# Recognition of a TetR family C-terminal domain by a minibinder

The target was a TetR family transcriptional regulator C-terminal domain-containing protein from Paraburkholderia.

Target sequence: MEVVSDYLQRFKVALDQITNRHKDAPSRLRAYAELFSLGSKDEMFPLCTALAAELGALPERMRTQTVQFFNIHLAWLEKILDIGSDKNELELTSTPEEAAITLLSALEGGAVVGWALSKPEIVPIGFHAIVKLWSQAE

Starting binder sequence: SPPPSEKQIRQIRFAKHLLDFDESVYDKYRSGKMSKERAQFLTNFGAVFLGALLPDDMLEQLKDVDPDDPEANLEKLIRISRDYIRRLQ

Computed backbone of the complex, before any changes:
Amino acid sequence: MEVVSDYLQRFKVALDQITNRHKDAPSRLRAYAELFSLGSKDEMFPLCTALAAELGALPERMRTQTVQFFNIHLAWLEKILDIGSDKNELELTSTPEEAAITLLSALEGGAVVGWALSKPEIVPIGFHAIVKLWSQAE
Amino acid sequence: SPPPSEKQIRQIRFAKHLLDFDESVYDKYRSGKMSKERAQFLTNFGAVFLGALLPDDMLEQLKDVDPDDPEANLEKLIRISRDYIRRLQ
């Protein structure tokens, strides 16, 4: 039994639950960002930094699992953005794929800045600002 | 036993960050400072990366006690992380 695959599958289930619990793309995106906000500010950044710094010494499976983790999240974000754009809930300034990378990058960058400044509320700020900008398109 | 290689030192360092992560989530959940949904999400995150770190002979230990019980699962992840670190010392 591949135990790690089971844990990765649970991310897909959690993301599907966000999709089903919210009515539109802006709400789904905000709920996604909240999983990473305030209550876990110190936990995520040290682990992400350690992963980047130590990746060359870590087992090859680590790279594979990291790729799968990011692919699951990026695929979900891209789908939400594509559907949201098609329904005129969002006006994107790039392709859904590029927009997904932009949002995830903003969340990761917010984690870095939030940790450095000891201001956990910064973690989701960029993400939310971008979603707000795209949501205010007429 | 021989001293750890440079590679093993870096693996220990990463494992200690995983341990700190899991301990923080555990403490926050137990003290009521974190919702169950969030604790479950972060437990899955910790388990994925611990599973990627562990040698094959330790992977079976990652099986959940109860997937709806983040407290018990975090206790398990913490124990496994500590055992792994000791093994590499």

All structures and binding effects described here came from computation, not from measurement.

## The first two helices and their neighbors

The first design combined F14L, L62I and D64L, and the predicted outcome for target engagement was a loss. In the binder's first helix, Phe14 had lain against target Leu47, Ala50, Leu51, Glu54, Leu58 and Met62, whereas leucine reached only Ala50 and Leu51. Binder Ile62 preserved the old contacts, but Leu64 gave up a hydrogen bond to target Tyr7 and a salt bridge to Arg10. Either deficit could have mattered.

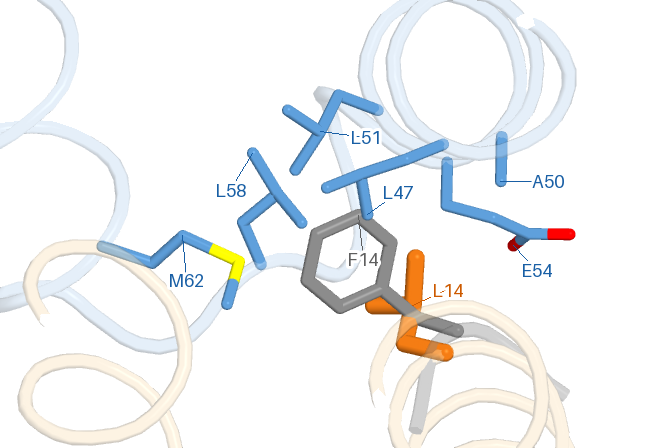
F14L beside target Leu47, Leu51, Leu58 and Met62, with the old side chain gray, the new one orange and target residues blue. Dashes in these pictures mark polar contacts in a single prediction; a bond that most other predictions lack is treated as absent in the text.

E37S, in the second helix, left modelled binding essentially unaffected. Serine lost the glutamate's salt bridge to target Arg21 and found no lasting partner, suggesting that this ion pair was dispensable. The starting design remained the baseline.

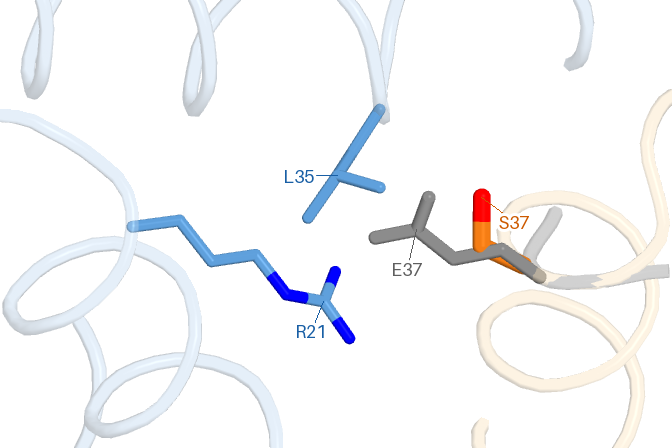
E37S near target Arg21 and Leu35.

With F21Y, K28E and F41R, predicted affinity fell sharply, and no reliable pose emerged. Binder Phe41 had rested among target Phe11, Leu35, Phe36 and His73, a largely nonpolar site ill suited to arginine. Binder Lys28 had paired with target Glu43, which glutamate might repel, while Phe21 had touched Glu43 and Leu47. No single cause was isolated.

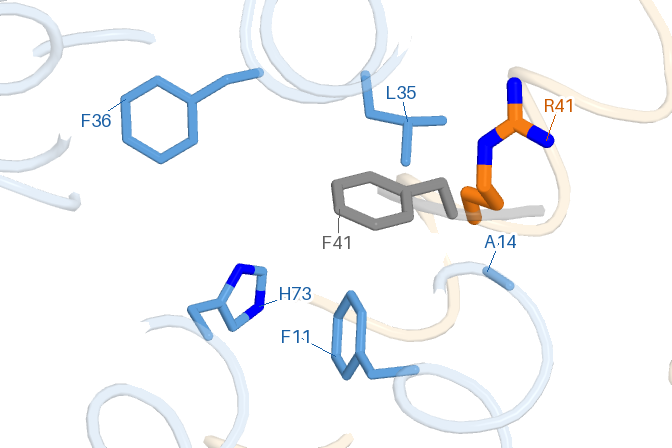
F41R among target Phe11, Leu35, Phe36 and His73.

The L53H design showed a large loss of predicted affinity and could not be placed confidently on the target. Leu53, at the end of the binder's second helix, had leaned on target Met62. A polar imidazole was probably a poor match for that greasy surface.

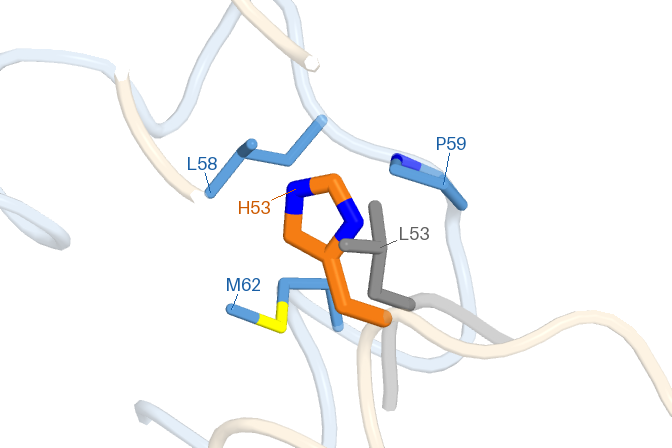
L53H near target Leu58, Pro59 and Met62.

F14K, R38E and L59D together greatly destabilized the modelled complex, leaving its geometry uncertain. The mutations put charge in place of the binder's well-packed Phe14 and of Leu59, which had grazed target Val3, Val4 and Arg61. They also removed Arg38, a hydrogen-bond donor to the target backbone at Glu34 and Ser37, a role glutamate cannot fill.

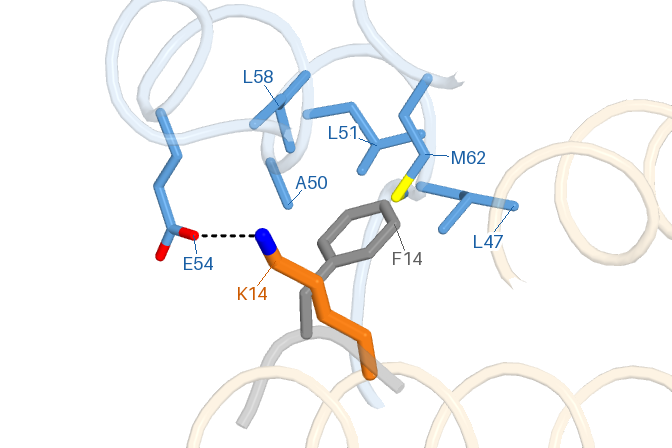
F14K against target Leu47, Leu51, Glu54, Leu58 and Met62.

The predicted effect of L18R, A47F and L59F was much weaker binding, again without a dependable pose. Binder Leu18 had met target Leu47, and Ala47 had sat against target Tyr7. Charge at the former site or bulk at the latter could have disrupted the fit, as could a ring replacing the peripheral Leu59.

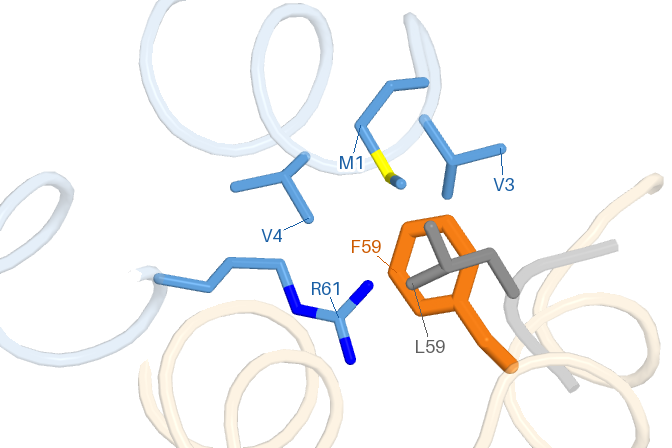
L59F near target Met1, Val3, Val4 and Arg61.

For L54R, in the loop after the second helix, the computed outcome was a loss of engagement. Binder Leu54 had hydrogen-bonded through its backbone to target Arg61, while arginine made no steady contact. Binder Gly51 and Asp56 also lost their polar links to Arg61, despite new packing by Pro55 and Met58. The added positive charge may have disturbed this arrangement.

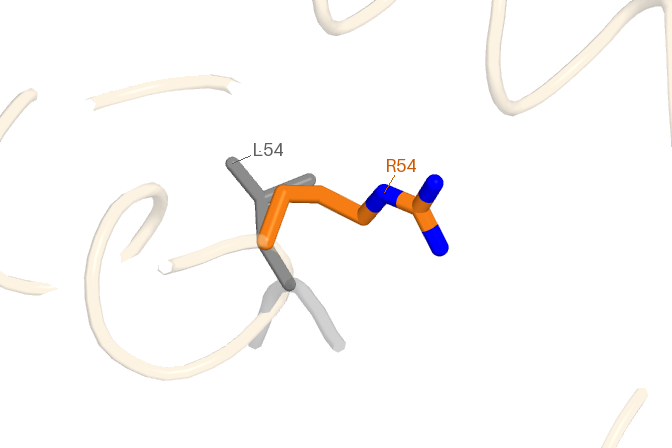
L54R, with no target residue close enough to be drawn.

## The central hydrophobic surface

Predicted binding was enhanced by F45Q. In the binder's second helix, Phe45 had contacted target Phe11, Met44, Leu47 and Phe69, and glutamine retained all but Met44. Elsewhere, binder Lys76 gained a hydrogen bond to target Tyr7, while Gly51 lost one to Arg61. The contacts did not clearly explain the gain, although a slimmer side chain may have fitted more easily. This design became the baseline.

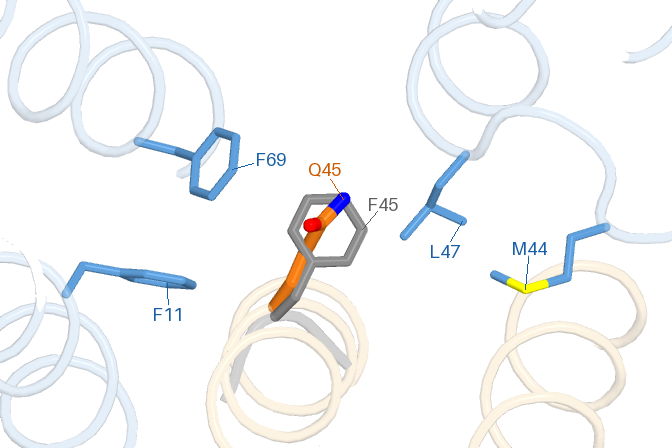
F45Q among target Phe11, Met44, Leu47 and Phe69.

Relative to that baseline, computed affinity increased with F14Y. Tyrosine kept the ring against target Leu51, Leu58 and Met62, exchanged Leu47 and Ala50 for Pro59, and hydrogen-bonded to Glu54. Binder Leu18 also reached target Met62. A ring with a polar tip apparently suited this nonpolar patch with an acidic edge, and the mutation was carried forward.

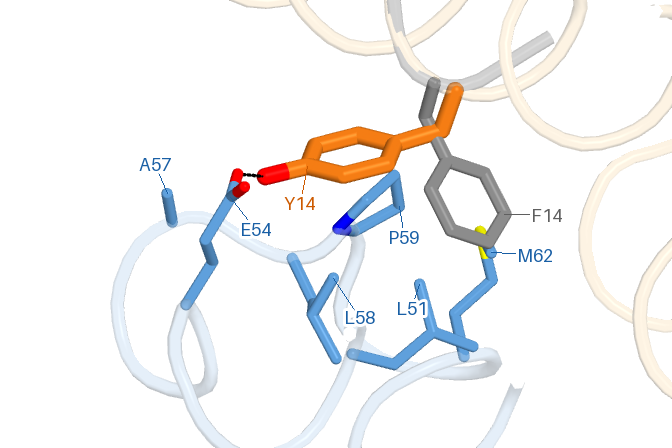
F14Y near target Leu51, Glu54, Leu58, Pro59 and Met62, with the old binder laid onto the new pose.

The design with F41Y, N44D and F49L showed a large predicted loss. Binder Tyr41 kept target Phe11 but traded Phe36 for Phe69, and Asp44 replaced a hydrogen bond to target Arg10 with a salt bridge. Binder Leu49 held only target Leu47 and Leu51, where phenylalanine had also reached Cys48, Met62, Gln65, Thr66 and Phe69. Their separate effects were unresolved.

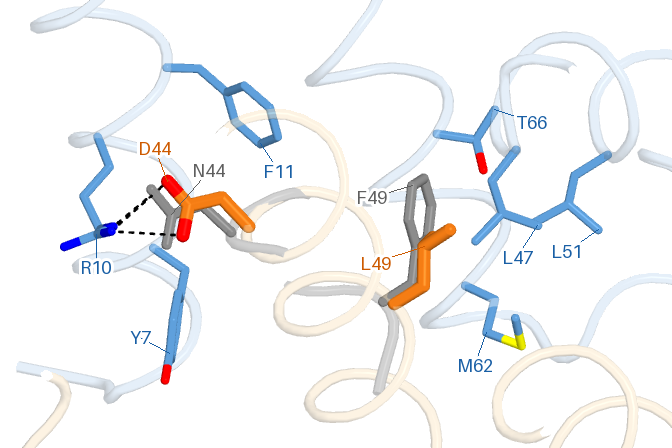
F49L and N44D with target Tyr7, Arg10, Phe11, Leu47, Leu51 and Met62.

## The flanks of the interface

L62W, in the third helix, strongly destabilized the predicted complex. Binder Leu62 had nestled against target Val3 and made a backbone hydrogen bond to Tyr7, but tryptophan merely brushed both. The indole was probably too bulky to take leucine's place.

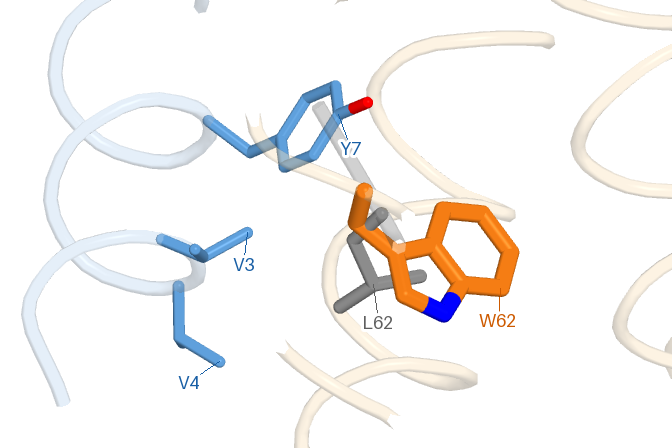
L62W beside target Val3, Val4 and Tyr7.

The expected effect of F21H, K28L and F49L was stronger binding. Binder His21 maintained contact with target Met44 and Leu47, while Leu28 stayed against Asp42 and Met44 but left Glu43. Binder Leu49 covered less than phenylalanine, touching target Leu47, Leu51, Gln65 and Phe69. A salt bridge to target Asp42 formed from binder Lys33 as that from Arg38 disappeared. No mutation could be credited alone, but leucine at position 49 was evidently acceptable in this setting. All three entered the baseline.

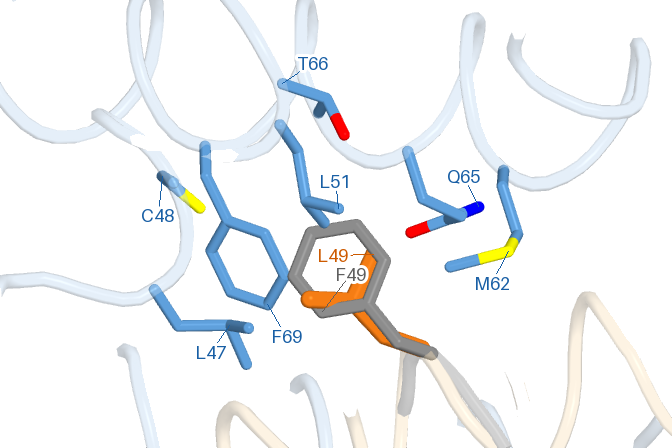
F49L among target Leu47, Leu51, Met62, Gln65 and Phe69.

The modelled outcome of G51A was a severe loss of engagement. Glycine and alanine alike only skimmed target Val4, and binder Lys33 no longer lay against target Asp42. Even a methyl group may have hindered the second helix's approach, though the contacts offered no clear explanation.

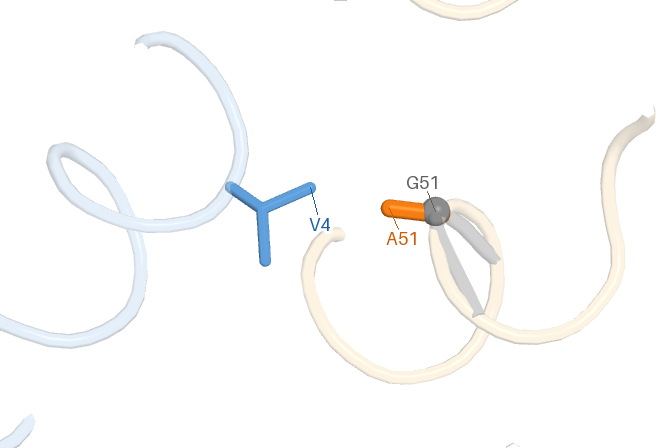
G51A next to target Val4.

L42M, also in the second helix, diminished predicted binding. Methionine settled against target Met44, which leucine had scarcely reached, but binder Lys33 lost its salt bridge to target Asp42 and Arg38 its hydrogen bond to the Phe36 backbone. The local gain apparently did not offset these losses.

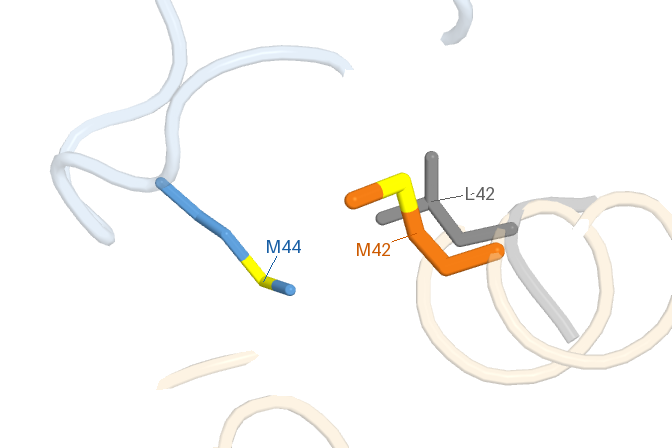
L42M beside target Met44.

Computed affinity was roughly maintained with P67Y. In this binder loop, proline had touched target Arg10, and tyrosine extended the contact to Asp6 and Tyr7. However, binder Leu62 lost its backbone hydrogen bond to Tyr7, so the changes may have cancelled. The baseline kept proline.

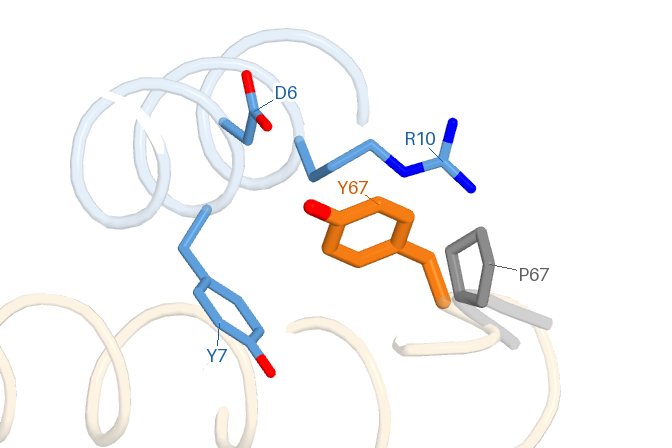
P67Y near target Asp6, Tyr7 and Arg10.

## Positions 14 and 42 and their surroundings

The reversion Y14F brought a large loss of predicted affinity. Phenylalanine still touched target Leu51, Leu58 and Met62 and regained Ala50, but lost Pro59 and the hydrogen bond to Glu54. Binder Arg10 recovered a salt bridge to Glu54, while Leu18 and Lys33 lost their contacts with target Met62 and Asp42, respectively. The hydroxyl thus seemed to influence how the whole helix sat.

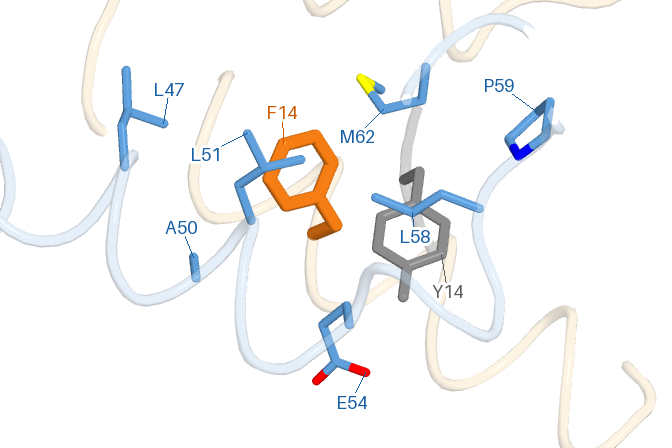
Y14F with target Ala50, Leu51, Glu54, Leu58, Pro59 and Met62.

L42M, N44D and N73H markedly destabilized the modelled complex. Binder Met42 had no steady target contact this time, and Asp44 formed a salt bridge to target Arg10 but left Phe11. In the fourth helix, His73 hydrogen-bonded to target Tyr7, which asparagine had hardly touched. Binder Gln45 also left target Phe11, so the new polar bonds may have come at the expense of packing.

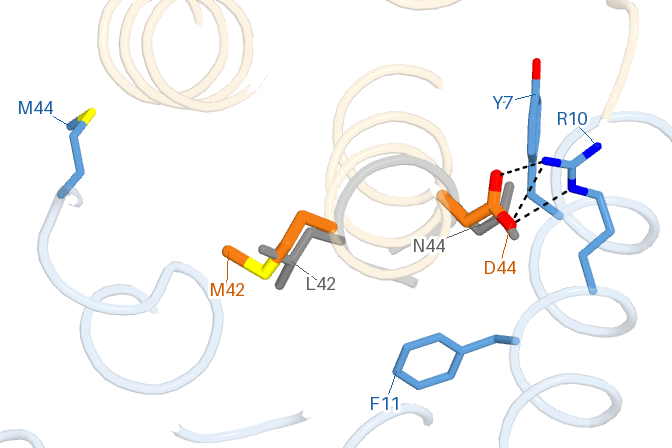
N44D and L42M with target Tyr7, Arg10, Phe11 and Met44.

The computed effect of L42I was far weaker binding. Isoleucine lacked even leucine's slight contact with target Met44 and, as with methionine alone, the links from binder Lys33 to target Asp42 and from Arg38 to Phe36 vanished. Leucine's shape probably helped to position these neighbors.

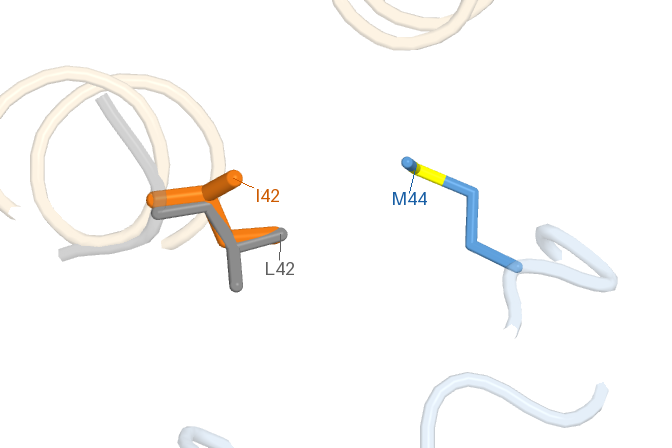
L42I near target Met44.

For Y14F, F41Y and N73H, the predicted outcome was a steep loss. Binder Phe14 again lacked the hydrogen bond to target Glu54. Binder Tyr41 hydrogen-bonded to target His73 and reached Phe36 but left Ala14 and Leu15, while the binder's own His73 bonded to target Tyr7. These additions did not rescue a reversion that had been costly by itself.

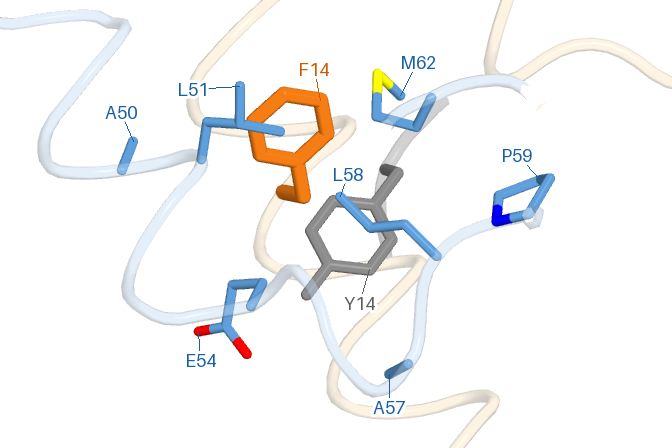
Y14F beside target Leu51, Glu54, Leu58, Pro59 and Met62.

## What the target asked of a binder

The best design carried F14Y, F21H, K28L, F45Q and F49L. It had a confidently modelled interface and was predicted to bind far better than the starting design.

Final binder sequence: SPPPSEKQIRQIRYAKHLLDHDESVYDLYRSGKMSKERAQFLTNQGAVLLGALLPDDMLEQLKDVDPDDPEANLEKLIRISRDYIRRLQ

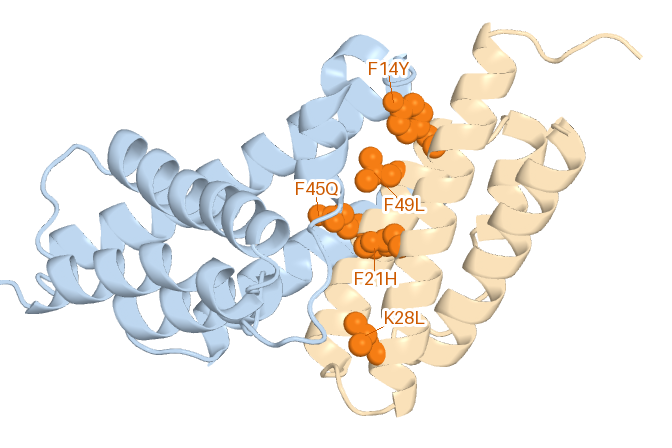
The final complex, with the target pale blue, the binder pale orange and side chains that differ from the start as orange spheres.

The predictions favored tyrosine at binder position 14, its ring on target Leu51, Leu58 and Met62 and its hydroxyl available to Glu54. Nonpolar binder residues carried much of the remaining interface: Leu18 and Leu49 on target Leu47, Phe41 on Phe11 and Leu35, Val48 on Tyr7, and Leu53 on Met62. Glutamine was preferred to phenylalanine at position 45, and His21, Leu28 and Leu49 were favored as a set. At the margins, the preferred model paired binder Lys33 with target Asp42, and binder Asp56 and the Leu54 backbone with target Arg61.

The predictions also favored keeping glycine at binder position 51 and leucine at 42, 53, 54 and 62, while positions 37 and 67 tolerated the substitutions tried. They argued against removing the Tyr14 hydroxyl, adding bulk at 51 or 62 and, less conclusively, placing charge against the nonpolar patches. An extra contact or salt bridge was not in itself a sign of better predicted binding.